The target is exosome complex component RRP4 homolog (RRP4) from Arabidopsis thaliana.

Target sequence: MVMRKLQLPLSQTQKVRFERAIERLQSLSSSANSDASVIVTDSIPVNHDDAFLKGHGTSEVDGELLATVCGVVERVDKLVYVRTLRARYKPEVGDIVVGRVIEVAQKRWRVELNFNQDGVLMLSSMNMPDGIQRRRTSVDELNMRNIFVEHDVVCAEVRNFQHDGSLQLQARSQKYGKLEKGQLLKVDPYLVKRSKHHFHYVESLGIDLIIGCNGFIWVGEHVEVRDPMAIDDQKDEEMISSSSTGKEQSHIPLETRQTICRIGNAIRVLSNLGFTVTLEVIMETVNLSNSKNIDIHDMLGSEFHVVVAENEAERRRTKRKK

Starting nanobody, numbered sequentially along its chain: QVQLVESGGGLVQAGGSLRLSCAASGRTFSYYGMAWFRRAPGKEREFVAAITWSGDSTFYTDSVKGRFTISRDHAKNTVSLQMNSLRPEDTAVYYCAAQSYFLEDYSEYDYWGQGTRVTVSA

Modelled complex:
């Protein structure tokens, strides 16, 4: 459900800068399927002697067929269209996902993940607050809203596929569960690569970043995981003080809120430009916004999109330099 | 600096509809989380509805679910509240509010409009 349509008013100089950056990026990309991949305003080669039908993501201007969205050109019979790379999430067992609760149902929650069907998190598939596996009761079913309610953001793992094609989720580790004090961002799943590390702690900023395989990304205030198995310190005062302080953060410090929003806007810009979203690229984009003195609320404007595109083109050129 | 101005209030009979609008000044209004609150005579201000920056999530207090719809138009820099099936208990001054640094579970709002009066007669 993430929109990839780039509709920014650009000044004449911004247009030239942006087009030059995009040209450099295209020249640096892999040669595989380069003819099939397009960005907005690219010319799509067609044989004007043959009949063709203009499909999604194309427009004819002055006798040329132009792309109106980013994606891959596909040709089916006479139809020419651009299929965006923005496919729905393609699940694999073991994927770390982030989603939003859309329904509290009997013994389960339904979770939106940008898949053909909802994710299903069974009450039995998560850790209870006390950590003890026990027989579920009607009281536990009545208390489900104490765990998750509609609109809550959750982190979970794909366990398997149910017979009807829906995803069965599980949340049997302390790293999974309800996400609070942060922002949910939704990017196309193809912009996220599966890796060993989907949970990131940006220690210098006190921020947790969870990059879901489904393209849903969480940016939030760092939460210290309290491990019941951790050595209970003999100094209860220090642990109680820290725990009490962390539990009472209904008010999030202004600097933390600003940092979360700046990271979120960096992700939004990268997504709008169709760049792969990784911790390193996100943080480079954040640093770029600071070095250019761009206010958080101006990051989604035309100038910063151009700046980010220029920066990515230079970064890739430098990496290819011999 | 964001200034918020509400409009569209007025008198309507029970069962009727109204559409409130909130216009904002400021180049970054599109990047704010937006909400509607209301204050009935003699009561505390209460939350009515909210919409995320992108418009992809909306939130409603239980008493208005299914009757009210919040929406935003980035091109016009406005936020609207469509109120259908109005009841006398919906009578209140309605306030538009903006949150500079939106978080999913954070409810503090930094900017407030002056309010627009809605009166629902029996």
């Amino acid at each position: 459900m993430v929109m990839r349509k780039l509709q920014l008013p650009l000044s004449q100089t911004q247009k030239v800068r942006f087009e030059r950056a995009i040209e450099r990026l295209q020249s640096l990309s892999s040669s595989a399927n380069s003819d099939a991949s397009v960005i907005v305003t690219d010319s799509i080669p067609v044989n004007h002697d043959d009949a063709f039908l203009k499909g999604h993501g194309t427009s004819e201007v002055d006798g040329e067929l132009l792309a109106t969205v980013c994606g891959v050109v596909e040709r089916v019979d006479k139809l020419v269209y651009v299929r965006t790379l923005r496919a729905r999430y393609k699940p694999e067992v073991g994927d770390i996902v982030v989603g939003r609760v859309i329904e509290v149902a009997q013994k389960r929650w339904r979770v939106e993940l940008n898949f053909n069907q909802d994710g299903v998190l069974m009450l039995s598939s998560m850790n209870m607050p006390d950590g003890i596996q026990r027989r579920r009761t009607s009281v536990d079913e009545l208390n489900m809203r104490n765990i998750f309610v509609e609109h809550d953001v959750v982190c979970a793992e794909v366990r398997n596929f149910q017979h009807d094609g829906s995803l069965q989720l599980q949340a049997r580790s302390q790293k999974y569960g309800k996400l609070e004090k942060g922002q949910l961002l939704k990017v196309d799943p193809y912009l996220v690569k599966r890796s060993k590390h989907h949970f990131h702690y940006v220690e210098s900023l006190g921020i947790d970043l969870i990059i879901g395989c489904n393209g849903f990304i969480w940016v939030g205030e760092h939460v210290e995981v309290r491990d019941p198995m951790a050595i209970d310190d003999q100094k209860d005062e220090e642990m109680i003080s820290s725990s009490s302080t962390g539990k009472e953060q209904s008010h999030i410090p202004l600097e933390t809120r600003q940092t979360i929003c700046r990271i979120g806007n960096a992700i939004r810009v990268l997504s709008n430009l169709g760049f792969t979203v990784t911790l390193e690229v996100i943080m480079e984009t954040v640093n770029l916004s600071n070095s250019k003195n761009i206010d958080i609320h101006d990051m989604l404007g035309s100038e910063f999109h151009v700046v980010v595109a220029e920066n990515e083109a230079e970064r890739r050129r430098t990496k290819r330099k011999k | 600096q964001v200034q918020l101005v509400e409009s569209g209030g007025g008198l309507v009979q029970a069962g009727g509809s109204l559409r409130l609008s909130c216009a904002a000044s400021g180049r970054t209004f599109s990047y704010y989380g937006m909400a509607w609150f209301r204050r009935a005579p003699g009561k505390e201000r209460e939350f009515v509805a909210a919409i995320t920056w992108s418009g992809d999530s909306t939130f409603y207090t239980d008493s208005v679910k299914g009757r009210f719809t919040i929406s935003r138009d980035h091109a016009k820099n406005t936020v609207s509240l469509q109120m259908n099936s109005l009841r006398p208990e919906d009578t209140a001054v309605y306030y538009c509010a903006a949150q500079s640094y939106f978080l999913e579970d954070y409810s503090e709002y930094d900017y407030w409009g002056q309010g627009t009066r809605v009166t629902v007669s029996a």

All structures are computed rather than measured, as is every verdict on whether a replacement strengthens, weakens or preserves binding.

## Round 1: S57Y, F59Y and S100A

The starting nanobody is the first baseline. In its CDR2, Ser57 hydrogen-bonds to target Arg100 and Phe59 rests against target His151, while in CDR3, Ser100 makes a backbone hydrogen bond to target His297. With S57Y, F59Y and S100A, the binder is predicted to underperform the baseline by a wide margin. No reliable pose emerges, so contacts cannot explain the loss.

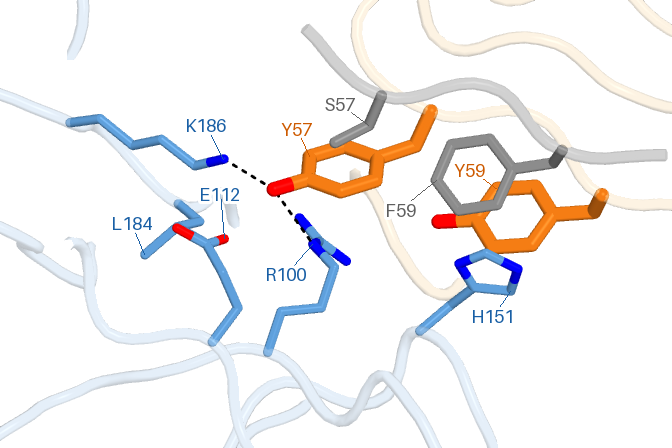
S57Y and F59Y near target Arg100, His151 and Lys186, with old side chains in gray, new ones in orange and target residues in blue. Throughout, dashed lines are the polar contacts of just the one model drawn; only those that persist from model to model count as bonds in the text.

## Round 2: F59Y, F102W and E104F

F59Y now accompanies two CDR3 replacements, F102W and E104F. Binder Phe102 makes a backbone hydrogen bond to target Gln183. Binder Glu104 forms a salt bridge with target Arg100, bonds to the backbone of Gly182 and Leu184, and lies against Gln183, Leu184 and Trp218. Following these replacements, the target is expected to be bound worse than by the baseline.

The new Phe104 meets target His151, Asp152, Val153 and Trp218, while binder Tyr59 reaches Arg100 and Trp102 leans on Gln183. These gains may not repay the loss of the salt bridge and of several contacts with target His297 and Leu300.

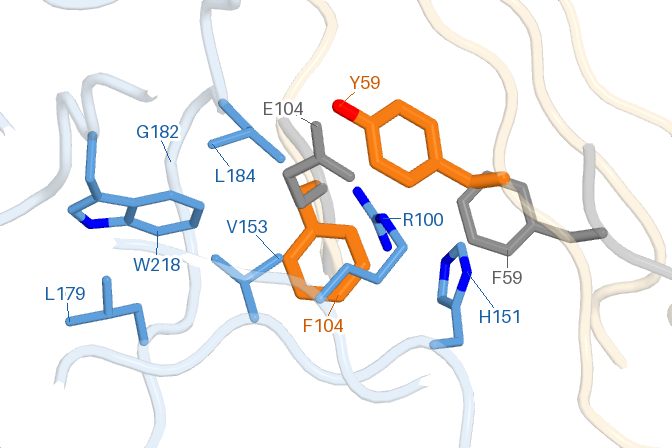
E104F and F59Y beside target Arg100, His151, Val153 and Trp218.

## Round 3: F102W, E104F and S107D

F102W and E104F are combined with S107D, at a CDR3 serine with no stable target contact. Applied to the baseline, the set disfavors predicted binding.

Binder Phe104 sits as in round 2, and Asp107 only grazes target Ser250. Binder Leu103 and Tyr106 gain contacts, but Asp105 loses its hydrogen bond to the backbone of target Lys181. The missing salt bridge may again go uncompensated.

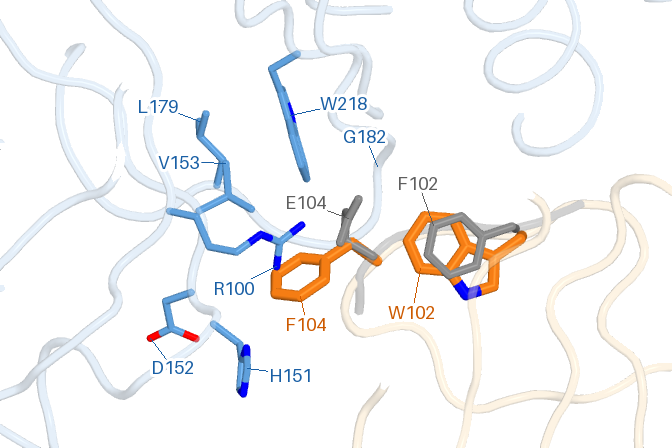
E104F and F102W with target Arg100, His151, Val153 and Trp218.

## Round 4: R27F, F102W and E104F

The same pair comes with R27F, which removes a CDR1 arginine that makes no lasting contact with the target. All told, the variant is predicted to bind far more weakly. It cannot be placed with confidence. The steeper fall than in rounds 2 and 3 casts suspicion on R27F, although no contact accounts for it.

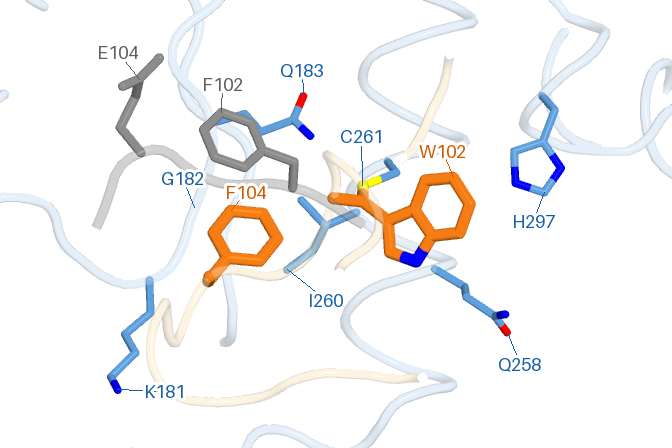
E104F and F102W, with the old binder laid onto the new pose, near target Gln183, Gln258, Cys261 and His297.

## Round 5: S57Y, F102W, E104F and D105G

Here the pair is joined by S57Y, at the serine bonded to target Arg100, and by D105G. Binder Asp105 bonds to the backbone of target Lys181 but lies against the like-charged Glu180. Carrying all four replacements, the binder forms a stronger predicted interaction and becomes the new baseline.

Binder Tyr57 lies against target Arg100. Phe104 nestles among target Val153, Leu184 and Trp218, pairing its backbone with Lys181 and Gly182, and binder Tyr31 gains target Cys261 and Asn265. Trp102 and Gly105 scarcely touch the target. Glycine plausibly relieves charge repulsion and lets the loop seat the phenylalanine, though this round isolates no single replacement.

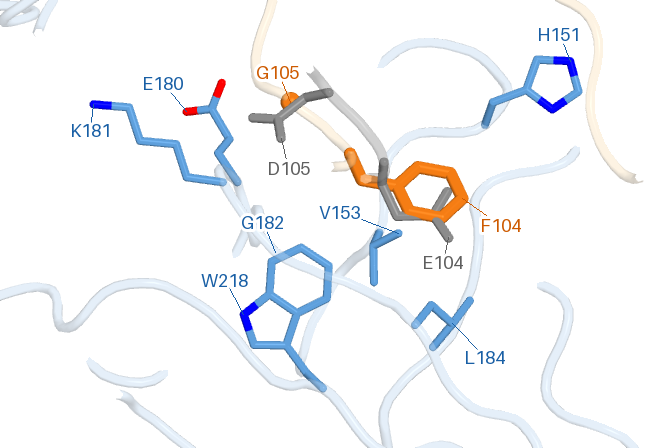
E104F and D105G among target Val153, Glu180, Lys181, Leu184 and Trp218.

## Round 6: Y57S and G105S

Y57S removes the ring lying on target Arg100, and G105S adds a side chain where glycine skims target Glu180 and Lys181. In the computed assessment, this binder falls far below the baseline. It has no dependable pose, so lost packing and a less flexible loop remain conjectures.

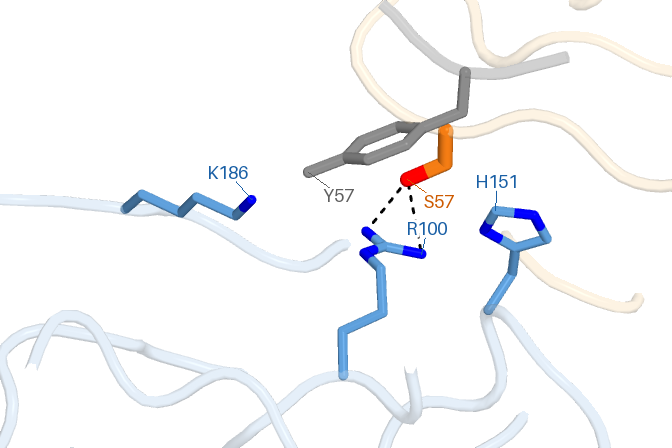
Y57S near target Arg100, His151 and Lys186.

## Round 7: Y31D, Y57S and S100P

Y57S recurs with Y31D and S100P. In CDR1, Tyr31 contacts target Cys261, Ile296 and His297 and hydrogen-bonds to Asn265, while binder Ser100 now makes its backbone bond to target Arg257. After these replacements, the target is expected to be bound far worse than by the baseline. The pose is uncertain, but a short, charged aspartate seems unlikely to reproduce the packing of Tyr31.

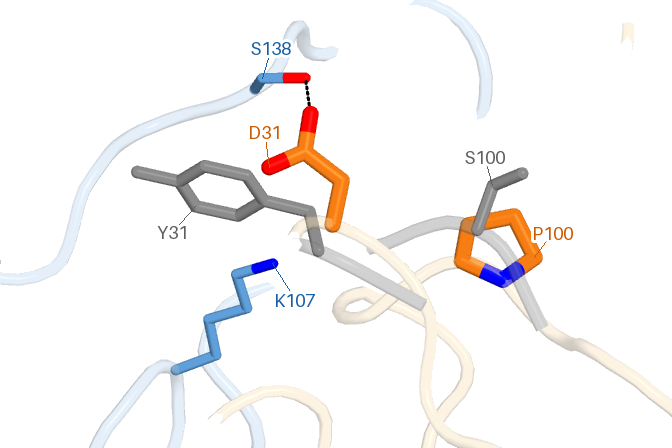
Y31D and S100P, with the old binder laid onto the new pose, near target Lys107 and Ser138.

## Round 8: Y57S

Y57S alone takes the binder's ring away from target Arg100. Applied to the baseline, it is computed to disfavor binding.

The restored serine hydrogen-bonds to the same arginine, which suggests that a broad aromatic face suits this long side chain better than one small polar contact does. The loss is milder than in rounds 6 and 7, implying that the other replacements there carry costs of their own.

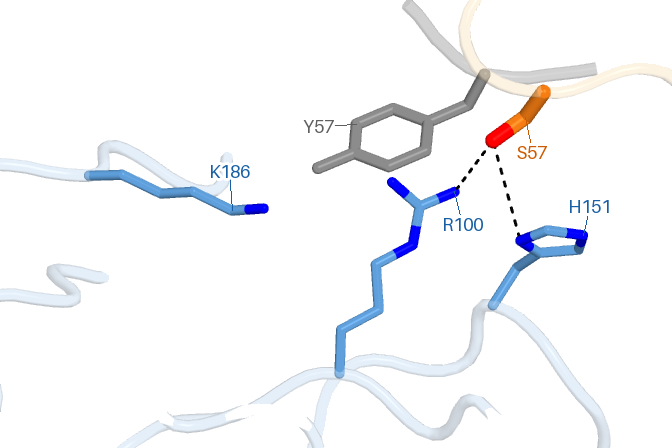
Y57S beside target Arg100, His151 and Lys186.

## Round 9: T28Q, Y31R, F104S and Y106Q

T28Q and Y31R alter two CDR1 residues that touch target His297. F104S removes the ring among target Val153, Leu184 and Trp218, and Y106Q replaces a tyrosine that engages target His251, Ile252 and Arg257. Overall, the variant binds far more weakly in the prediction. No trustworthy pose is found. Losing three aromatic side chains probably strips away too much packing, but their shares cannot be separated.

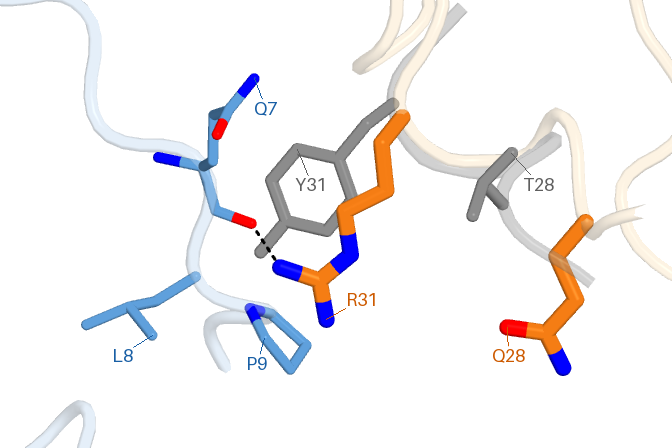
Y31R and T28Q, with the old binder laid onto the new pose, near target Gln7, Leu8 and Pro9.

## Round 10: Y57S and G105T

Y57S is paired with G105T, which puts a branched residue beside target Glu180 and Lys181. Carrying both, the binder forms a modelled interaction far weaker than that of the baseline.

Binder Ser57 only brushes target Arg100 and His151, while Thr105 bonds to the backbone of target Lys181. Both serine and threonine at position 105 deepen the loss seen with Y57S alone. Since neither is charged, glycine probably offers small size or backbone freedom beyond any relief of repulsion.

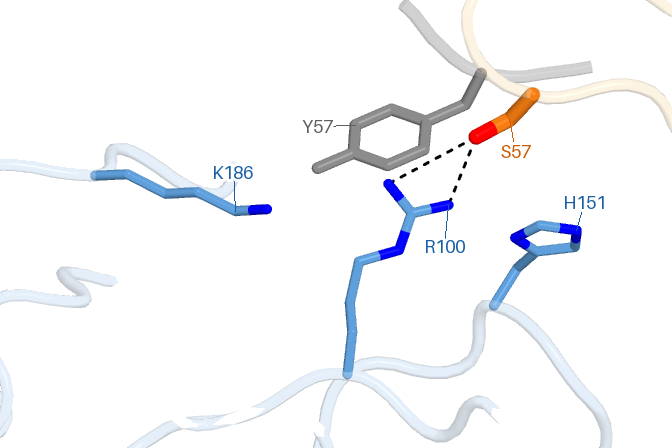
Y57S with target Arg100, His151 and Lys186.

## Round 11: T52S, W53D, Y57E, F59Y and S100P

In CDR2, T52S changes a residue without a stable contact, while W53D, Y57E and F59Y change rings resting on target Arg268, Arg100 and His151, respectively. S100P alters the CDR3 serine bonded to target Arg257. Once assessed, this binder is predicted to outperform the baseline greatly, and it takes over that role.

Binder Glu57 forms a salt bridge with target Arg100, and Pro100 keeps the backbone bond to target Arg257. Ser52, Asp53 and Tyr59 have no persistent target contact. Charge pairing and a CDR3 stiffened by proline are plausible contributors, but neither is tested alone.

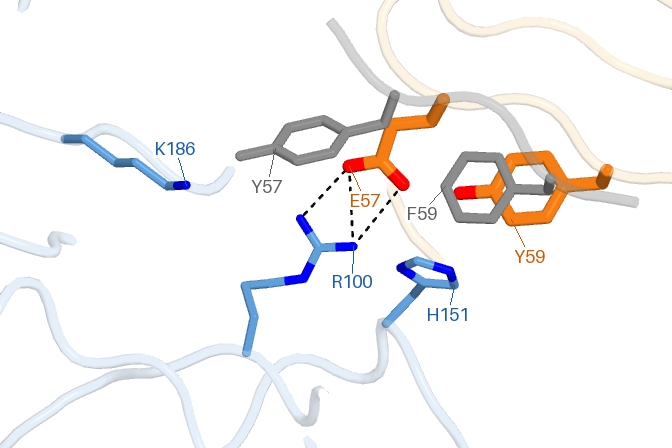
Y57E and F59Y near target Arg100, His151 and Lys186.

## Round 12: Y32H, E57Y and Y111S

E57Y gives up the salt bridge to target Arg100, while Y32H and Y111S replace binder tyrosines that do not steadily engage the target. Following these replacements, the target is expected to be bound better, and all three enter the baseline.

Binder Tyr57 spans target Arg100 and His151, Tyr59 also meets His151, and Phe104 picks up contact with target Leu184. His32 and Ser111 form no stable contacts. Aromatic packing may serve at least as well as the salt bridge, although indirect effects of the other two replacements cannot be excluded.

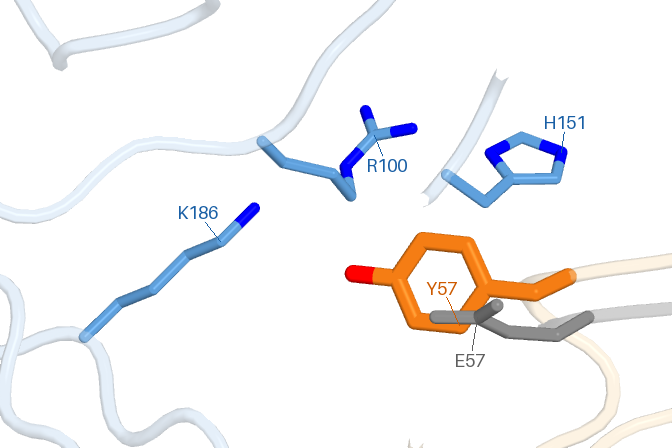
E57Y beside target Arg100, His151 and Lys186.

## Round 13: H32Y, P100E and S107D

P100E replaces the proline whose backbone bonds to target Arg257, and H32Y and S107D change binder residues without lasting contacts. Applied to the baseline, they slightly disfavor predicted binding and are not kept.

Binder Glu100 retains the bond and adds contact with target Leu254, while Tyr32 and Asp107 remain unengaged. The contacts do not explain the small decline, which might reflect the loss of proline's rigidity.

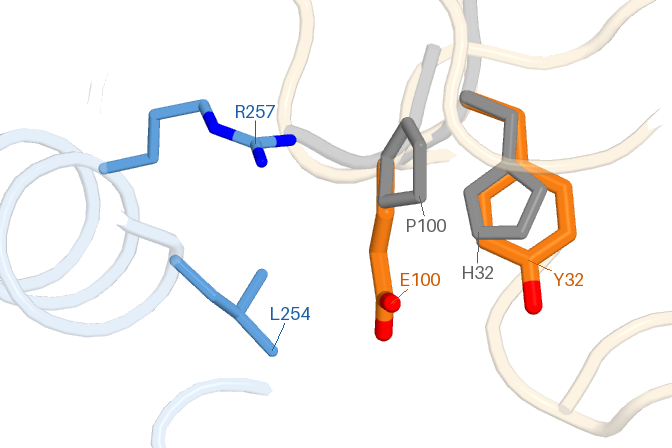
P100E and H32Y with target Leu254 and Arg257.

## Round 14: H32Y and Y57H

H32Y returns alongside Y57H, which shrinks the ring covering target Arg100 and His151. All told, this variant is computed to bind far more weakly.

Binder His57 hydrogen-bonds to target Arg100 but lacks the tyrosine's packing. In CDR1, Thr28 leaves target His297, and Tyr31 trades target Cys261 and Asn265 for bonds to the backbone of Ile296 and His297. Because H32Y accompanies only a slight loss in round 13, Y57H is the likelier cause.

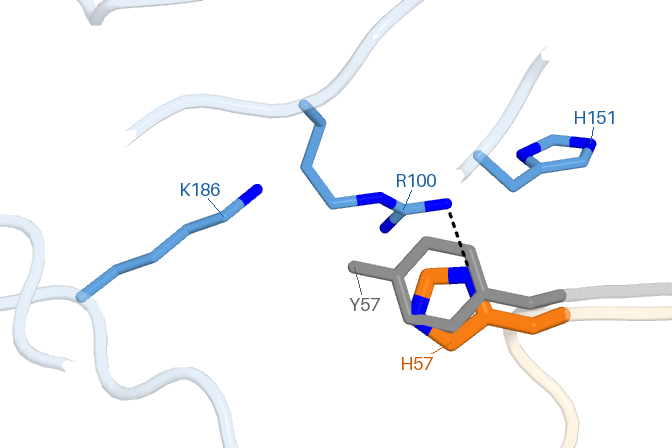
Y57H near target Arg100, His151 and Lys186.

## What the predictions favor

The best design is that of round 12, which has a confidently modelled interface and is predicted to bind far better than the starting nanobody. It carries Y32H, T52S, W53D, S57Y, F59Y, S100P, F102W, E104F, D105G and Y111S.

Final sequence: QVQLVESGGGLVQAGGSLRLSCAASGRTFSYHGMAWFRRAPGKEREFVAAISDSGDYTYYTDSVKGRFTISRDHAKNTVSLQMNSLRPEDTAVYYCAAQPYWLFGYSEYDSWGQGTRVTVSA

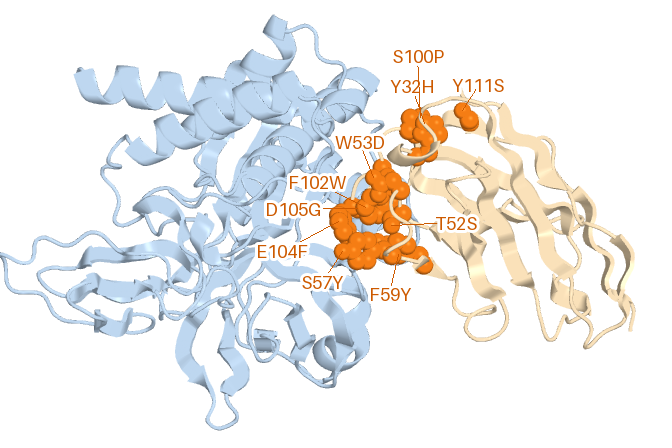
The whole final complex, with the target in pale blue, the binder in pale orange and side chains that differ from the start as orange spheres.

The predictions favor a largely aromatic and hydrophobic interface led by CDR3. Binder Tyr101, Leu103 and Tyr106 gather around target Arg257, which also forms a salt bridge with binder Asp110. Binder Phe104 covers target Val153, Leu184 and Trp218, but appears in improved designs only together with Gly105. Proline is well accommodated at binder position 100. Outside CDR3, the favored arrangement places Tyr57 across target Arg100 and His151, with glutamate a possible alternative, and Tyr31 against target Cys261, Asn265 and His297.

The predictions argue against serine, and probably histidine, at binder position 57, and against serine or threonine at 105. With less certainty, because the replacements come in groups, they also disfavor exchanging the rings at 31, 104 and 106 for polar or charged side chains. On this surface, an added hydrogen bond is not expected to make up for lost aromatic packing.